# Designing a minibinder against UbiJ

The target was UbiJ, a ubiquinone biosynthesis protein from Burkholderiales.

Target sequence: MQSMSTAPSFPIPKPPDWLLHEMQQRVVLLLNHVMQQEPEALARLKRQKGQVAGIESAWVAMKLRVTPAGLLDLAEADAEPDLSLKVLEANPLSILQTLLSGEKPRMEVSGDVMLAAEVNWLVDHVRWDVEEDLSRILGDVPAHTLMKAVRGIGDTLKAFIAPKMQKPSHPESTTS

Starting binder: EEIRYRFIAKFKSGSAYEVTLRRSRKTKKAKFYMREIDPGDSSSFDEILELVKKYAKELEAAQ

Structure prediction before any mutation:
Amino acid sequence: MQSMSTAPSFPIPKPPDWLLHEMQQRVVLLLNHVMQQEPEALARLKRQKGQVAGIESAWVAMKLRVTPAGLLDLAEADAEPDLSLKVLEANPLSILQTLLSGEKPRMEVSGDVMLAAEVNWLVDHVRWDVEEDLSRILGDVPAHTLMKAVRGIGDTLKAFIAPKMQKPSHPESTTS
Amino acid sequence: EEIRYRFIAKFKSGSAYEVTLRRSRKTKKAKFYMREIDPGDSSSFDEILELVKKYAKELEAAQ
């Protein structure tokens, strides 16, 4: 098995399941806090009650169900999504940086057109004060615990760079 | 059974998206799939979604 040494490859460690679950709960709390401040957002989501939106990235997957009140609940991991959003960026800090710049990350999107249109409207028109709202939600979560998860990703990247690690590249594709 | 339309949309930014629209003949509900196949700026995402919405409405209204 031969590896290439010219292109760096960084495995990104996944957070522990308990941290993923806590982050999912906090994301739901944040989204609902924002939605409750926007009457048109609630009205639009009420039209989509019962539908499930799935969001997936390299290390996070979650499914959100729209409640009759126009708010969101976590759905079961095996729920069938009506809208599926697959974020193509592997680095979660890059995703956050893109969102903070007012841009949308690259995604594969599939499912119900009207739900997609409403989600896109929410992204474009709802006031997202991520820094202030995140601070209010995460006040109960130790900041150093969250930063350990984020630093774990960054430490893995630094470990591959700093010691000049020239690992074998990906294995060659073998087709029988 | 279902009716399918598939197209590639190219934008001035250089962005290109592959889009597939599918409609059930029974329910007449349209669903879509799309992905970016050539990178560009993110403003094209709003434009392609508006096109998807428009074409999905037309597909749902078709015989």

The site comprised a target strand (M107 to D112), the loop before it (E103 to R106) and the helix after it (V113 to D124). The binder's third strand paired with the target strand through backbone hydrogen bonds, while its helix lay against the target's loop and helix. All changes were in the 63-residue binder, and residues numbered above 63 belong to the target.

Every structure and binding effect described here was predicted by a model, not measured in a laboratory. Each mutant was built on the running best, initially the starting binder, and compared with it.

## A30S/D46N

The binder's A30, in the pairing strand, grazed target V113. Its helix residue D46 formed a salt bridge with K104 and a hydrogen bond with N120, near the like-charged D124. Predicted affinity fell sharply, and the model found no reliable pose. Losing the salt bridge may have mattered, but serine's polarity beside a valine could also have hurt.

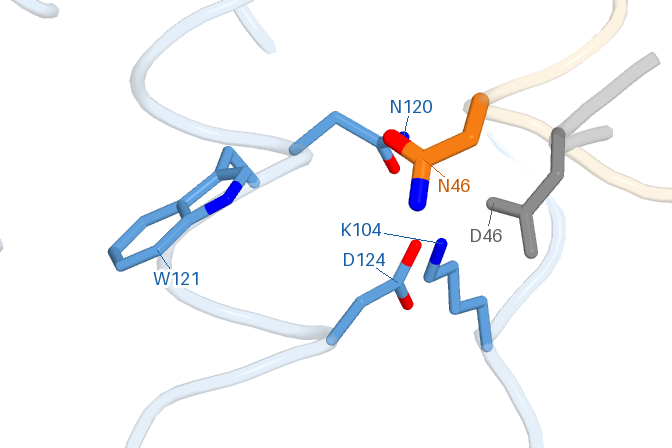
D46N, overlaid on the earlier pose, near K104, N120 and D124, with the old side chain gray, the new one orange and target residues blue. In every panel, a dashed line is a polar contact in that particular model; a bond that most other predictions lack is treated as absent in the text.

## F32I/S42E

Strand residue F32 touched target L83, V109, G111, D112, V113 and A116, and bonded to G111 through its backbone. Helix residue S42 rested against E103. This mutant badly underperformed in silico, with no trustworthy placement. Branched isoleucine may have fitted poorly, or the new glutamate may have repelled E103.

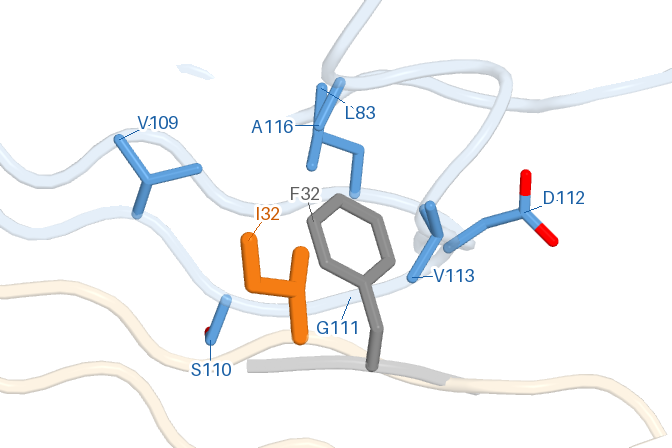
F32I beside target L83, V109, G111, V113 and A116.

## K31R/G40F

K31 lay against target G111, while loop residue G40 had no lasting contact. The mutant was expected to be a much weaker binder. Its pose was too uncertain to suggest why.

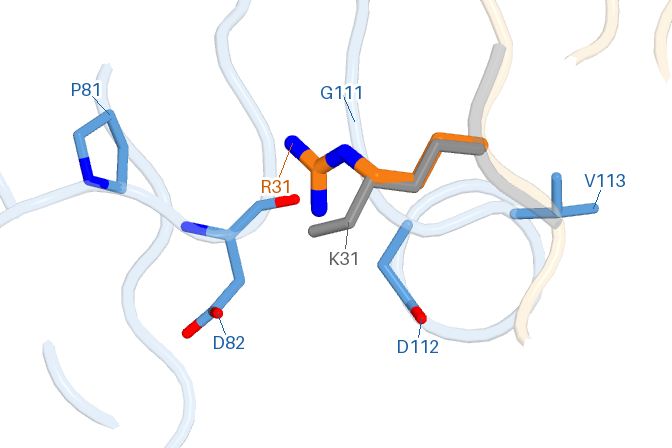
K31R, overlaid on the earlier pose, near target G111, D112 and V113.

## E36Q/L49A

Strand residue E36 formed a salt bridge with target R106, and helix residue L49 covered A116 and N120. By the model, binding became far less likely, and no dependable pose emerged. The changes removed both a charge and hydrophobic bulk, so neither could be blamed alone.

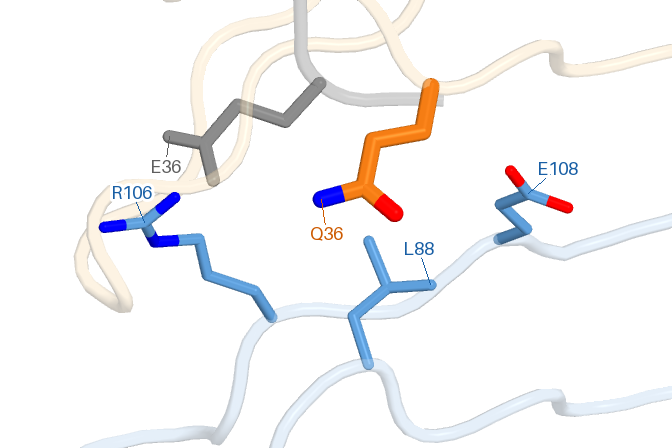
E36Q, overlaid on the earlier pose, near target L88, R106 and E108.

## K31R/E36P

These changes replaced the lysine against target G111 and the glutamate paired with R106. Predicted affinity rose, and this mutant became the running best.

R31 kept the G111 contact, while P36 nestled against L88 and R106. G40's backbone gained a hydrogen bond to R106, and S42 gained one to the K104 backbone. The salt bridge was evidently dispensable here. Proline may have shaped the strand's end to bring the following loop against the target, although its effect was not isolated.

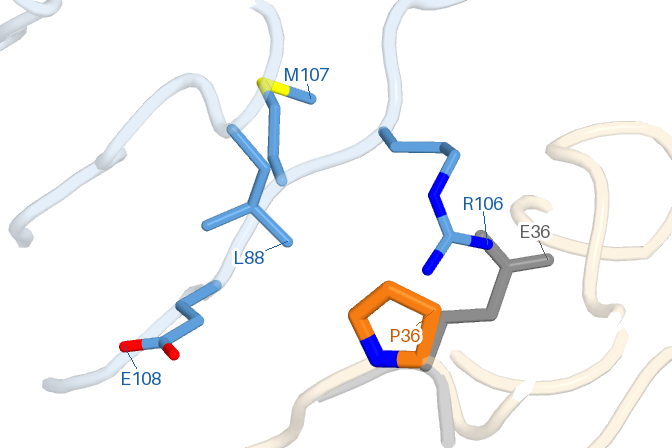
E36P beside target L88, R106, M107 and E108.

## L21S/A30V

L21, in the binder's second strand, had no steady contact, and A30 brushed target V113. The mutant fared far worse in silico and could not be placed with confidence. Serine may have destabilized the binder's fold, or valine may have been too bulky at position 30.

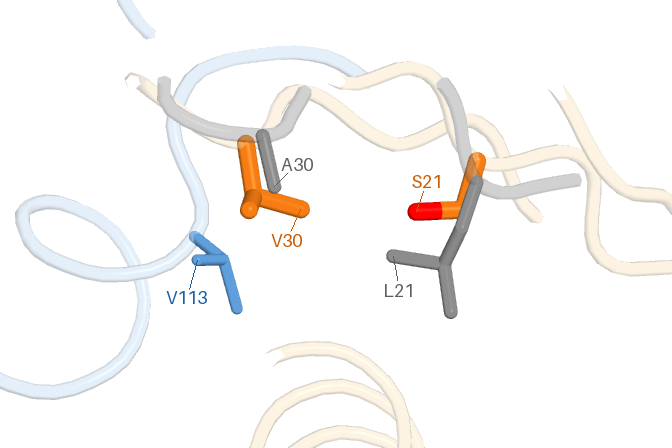
A30V and L21S, with target V113.

## Y33V/D46N

Y33 lay across E108 and S110 on the target strand, and D46 still paired with K104. A much weaker binder was predicted.

V33 kept both contacts, and N46 hydrogen-bonded to K104, N120 and D124. R35 gained a salt bridge with E108, but F32 lost L83 and M34 lost its packing against V109. Both D46N mutants had done poorly, hinting that the charge mattered, though neither tested it alone.

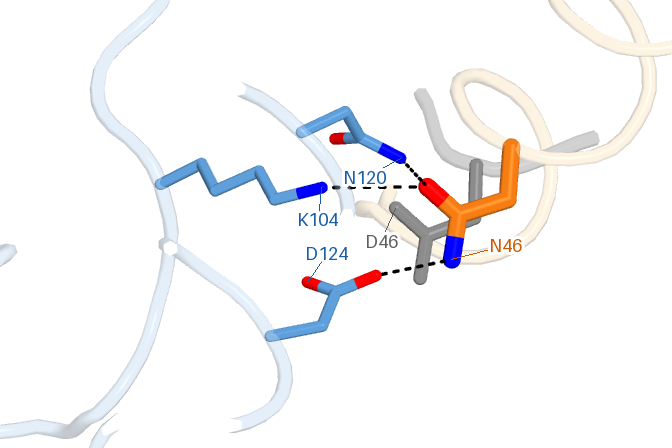
D46N among target K104, N120 and D124.

## P36L/F45S

P36 touched target L88 and R106, while helix residue F45 filled the space among K104, M107, V109 and N120. Predicted affinity dropped steeply, and the pose became unreliable. Small, polar serine probably could not fill that space, and losing proline's rigidity may have added to the cost.

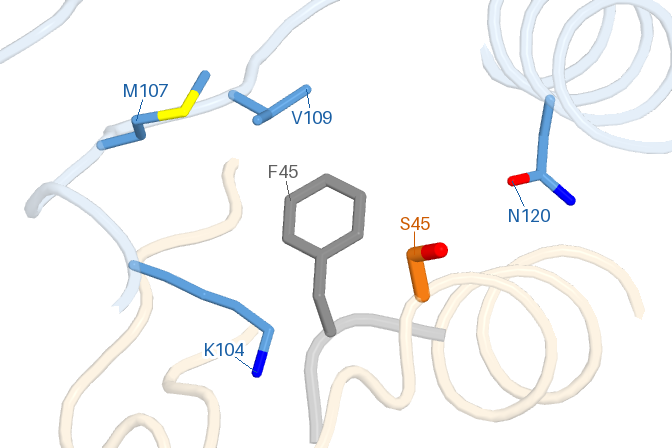
F45S near target K104, M107, V109 and N120.

## F45Y/L49I

F45 sat between the target's loop, strand and helix, with L49 a turn away against A116 and N120. This mutant underperformed in silico.

Y45 hydrogen-bonded to the backbone of P105 and M107 but kept only M107 among its packing partners. I49 traded A116 for A117, and the F32 contact with L83 and the G40 bond to R106 disappeared. The new hydrogen bonds apparently did not repay the lost contacts.

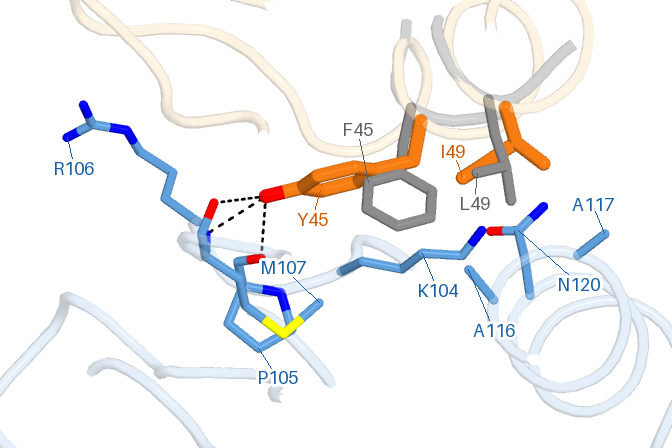
F45Y and L49I, with the old binder overlaid on the new pose, near target P105, M107, A117 and N120.

## D46E/L49W

D46 engaged target K104 and N120, and L49 rested on A116 and N120. The model judged this mutant much less likely to bind and left its placement uncertain. Both side chains grew, which may have crowded the two helices apart.

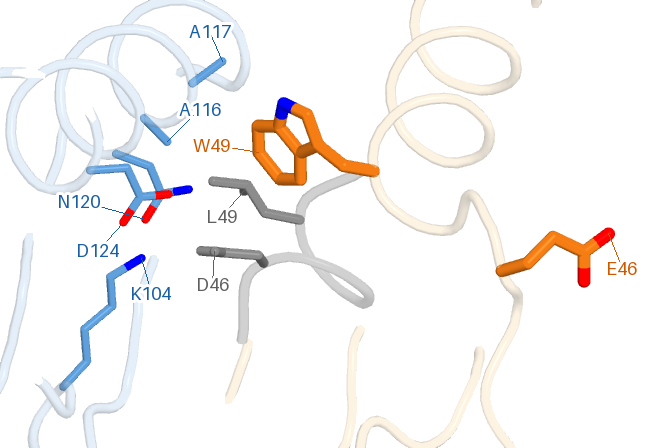
L49W and D46E, overlaid on the earlier pose, near target K104, A116, N120 and D124.

## D38G/V52A

Loop residue D38 had no stable partner, and helix residue V52 leaned on target V113. The mutant was expected to be a stronger binder and became the running best.

The pose shifted. G38's backbone hydrogen-bonded to R106, while A52 only skimmed V113. New hydrogen bonds joined Y17 to the M107 backbone, Y33 to E108 and D41 to T98, whereas those recently gained by G40 and S42 were lost. Glycine's flexibility, alanine's smaller size, or both may have allowed the resettling.

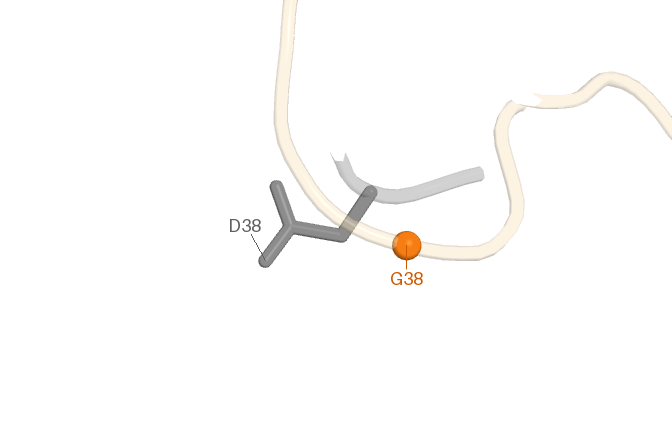
D38G, with the old binder overlaid on the new pose and no target residue close enough to draw.

## K10T/A52E

K10, in the binder's first strand, shared a backbone hydrogen bond with K164 near the target's C-terminus. A52 lightly touched V113. Predicted affinity fell a long way, with no credible pose. A charged side chain beside hydrophobic V113 was a plausible cause, though K10T could have contributed.

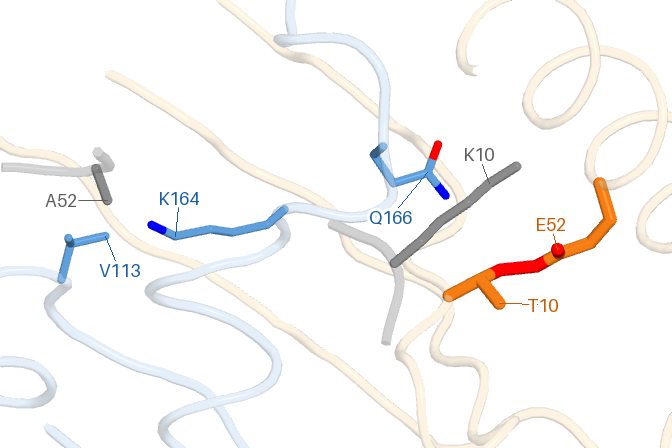
K10T and A52E, with target V113, K164 and Q166.

## Y5N/D41E

Y5, in the first strand, lay against target P171. Loop residue D41 hydrogen-bonded to T98 and touched the like-charged E103. In silico, the mutant fell far behind the running best.

The pose moved, N5 found no steady partner, and Y17 lost its bond to M107. E41 lost T98 but stayed beside E103, perhaps retaining a repulsion without the compensating bond.

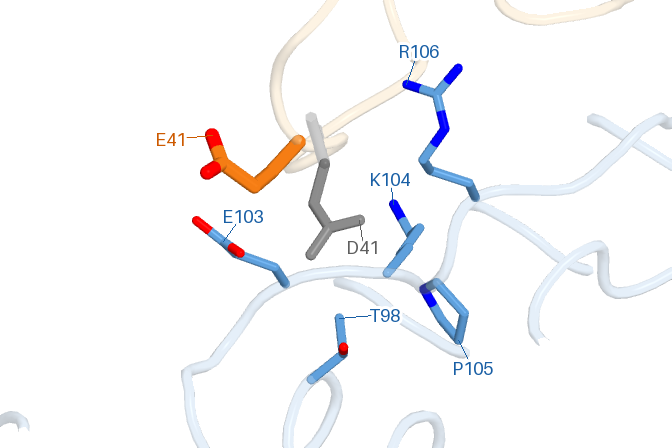
D41E near target T98, E103 and K104.

## F45M/L51I

F45 now rested on target K104, and helix residue L51 grazed M165. By the model, this mutant was less likely to bind.

In a shifted pose, M45 only brushed K104 and N120, and I51 had no lasting contact. Y17 lost its bond to M107, and D41 lost T98. Flexible methionine may have supported the interface less well than a flat ring.

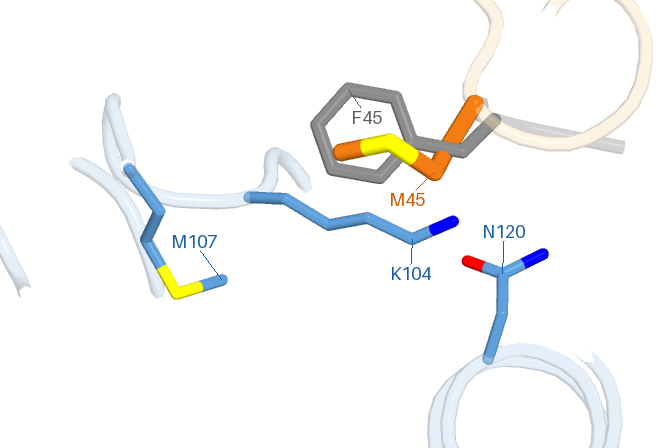
F45M near target K104, M107 and N120.

## F32M/G40F

F32 spanned target V109, G111, D112, V113 and A116, while G40 made only glancing contact with R106. This mutant outperformed the running best in silico and replaced it.

The pose shifted again. M32 kept V109, V113 and the backbone bond to G111, and F40 spread across K104, P105, R106 and M107. K29 gained a salt bridge with D112, and A30 gained packing and a backbone bond with V113, extending the strand pairing. The Y17–M107, Y33–S110 and D41–T98 contacts were lost.

G40F had earlier accompanied a large predicted loss alongside K31R, yet both were now present. Its value therefore seemed to depend on the other changes.

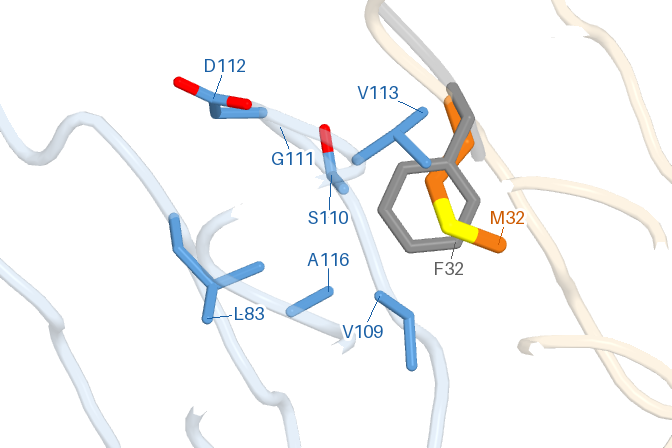
F32M beside target V109, G111, V113 and A116.

## P36T/F40G

P36 touched target L88 and R106, and F40 covered K104 through M107. Predicted affinity declined sharply.

T36 hydrogen-bonded to R106 and the M107 backbone but lost L88, while G40 scarcely reached E103 and K104. Further along the strand, K29 and A30 lost their new contacts. Nonpolar packing around the target loop may have helped hold the extended pairing in place.

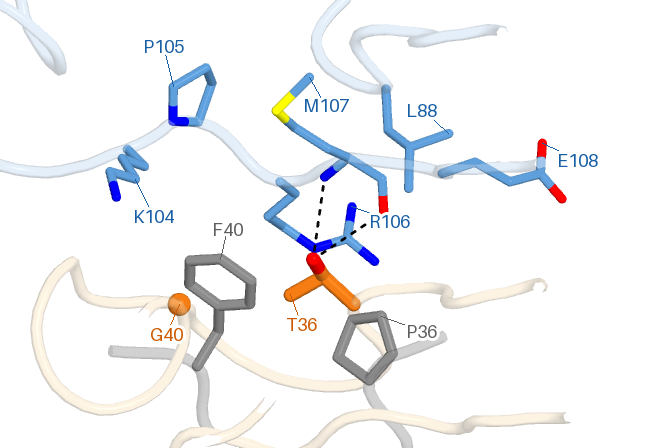
P36T and F40G near target L88, K104, R106 and M107.

## R35Y/F40Y

Strand residue R35 lay against target E108, and F40 against K104 through M107. The mutant was expected to bind far more weakly.

Y35 touched L88 and E108, while Y40 retained only K104 and R106. A30 lost V113, and M32 lost V109. The added hydroxyl may have unseated the ring at position 40, or removing a positive charge beside E108 may have hurt.

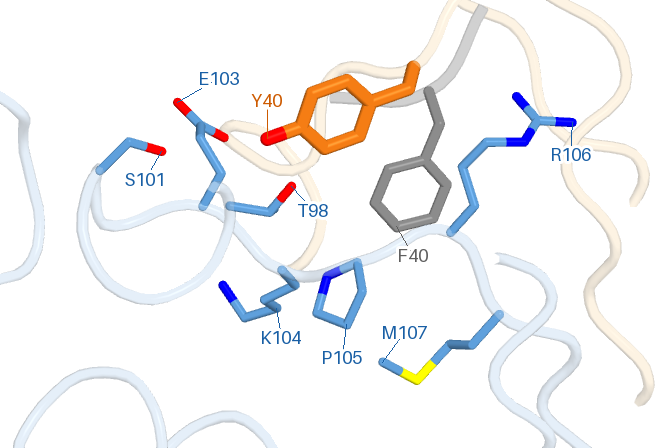
F40Y near target K104, P105, R106 and M107.

## The final design

The overall best carried K31R/F32M/E36P/D38G/G40F/V52A. It had a confidently modelled interface and far outperformed the starting binder in silico.

Final binder: EEIRYRFIAKFKSGSAYEVTLRRSRKTKKARMYMRPIGPFDSSSFDEILELAKKYAKELEAAQ

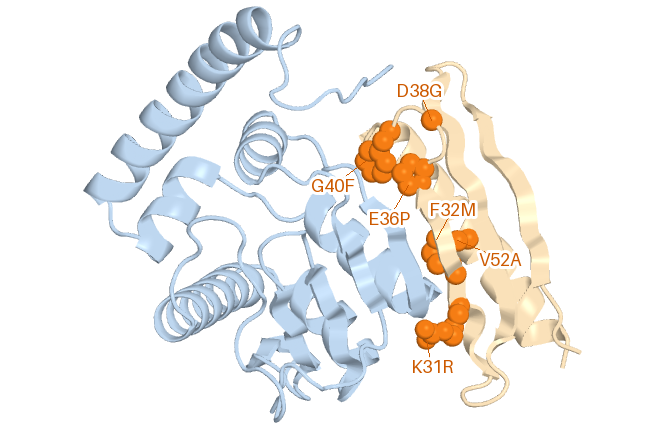
The final complex, with the target pale blue, the binder pale orange and side chains differing from the start as orange spheres.

## What the target wants

Changes always came in pairs, so preferences at single positions remained inferences. The predictions favored a binder strand whose backbone bonded from positions 30, 32 and 34 to target V113, G111 and V109. Along it, they favored a small residue at 30, methionine at 32, and positive charges at 29 and 35, near D112 and E108.

Around target R106, they favored proline at 36, glycine at 38 and, in that setting, phenylalanine at 40. On the binder's helix, they favored phenylalanine at 45, aspartate at 46 to pair with K104, leucine at 49 against N120 and a small nonpolar residue at 52.

They disfavored mutants that put glutamate beside target E103 or V113, resized position 49, or traded nonpolar packing at 36, 40 or 45 for polar groups, even when new hydrogen bonds formed.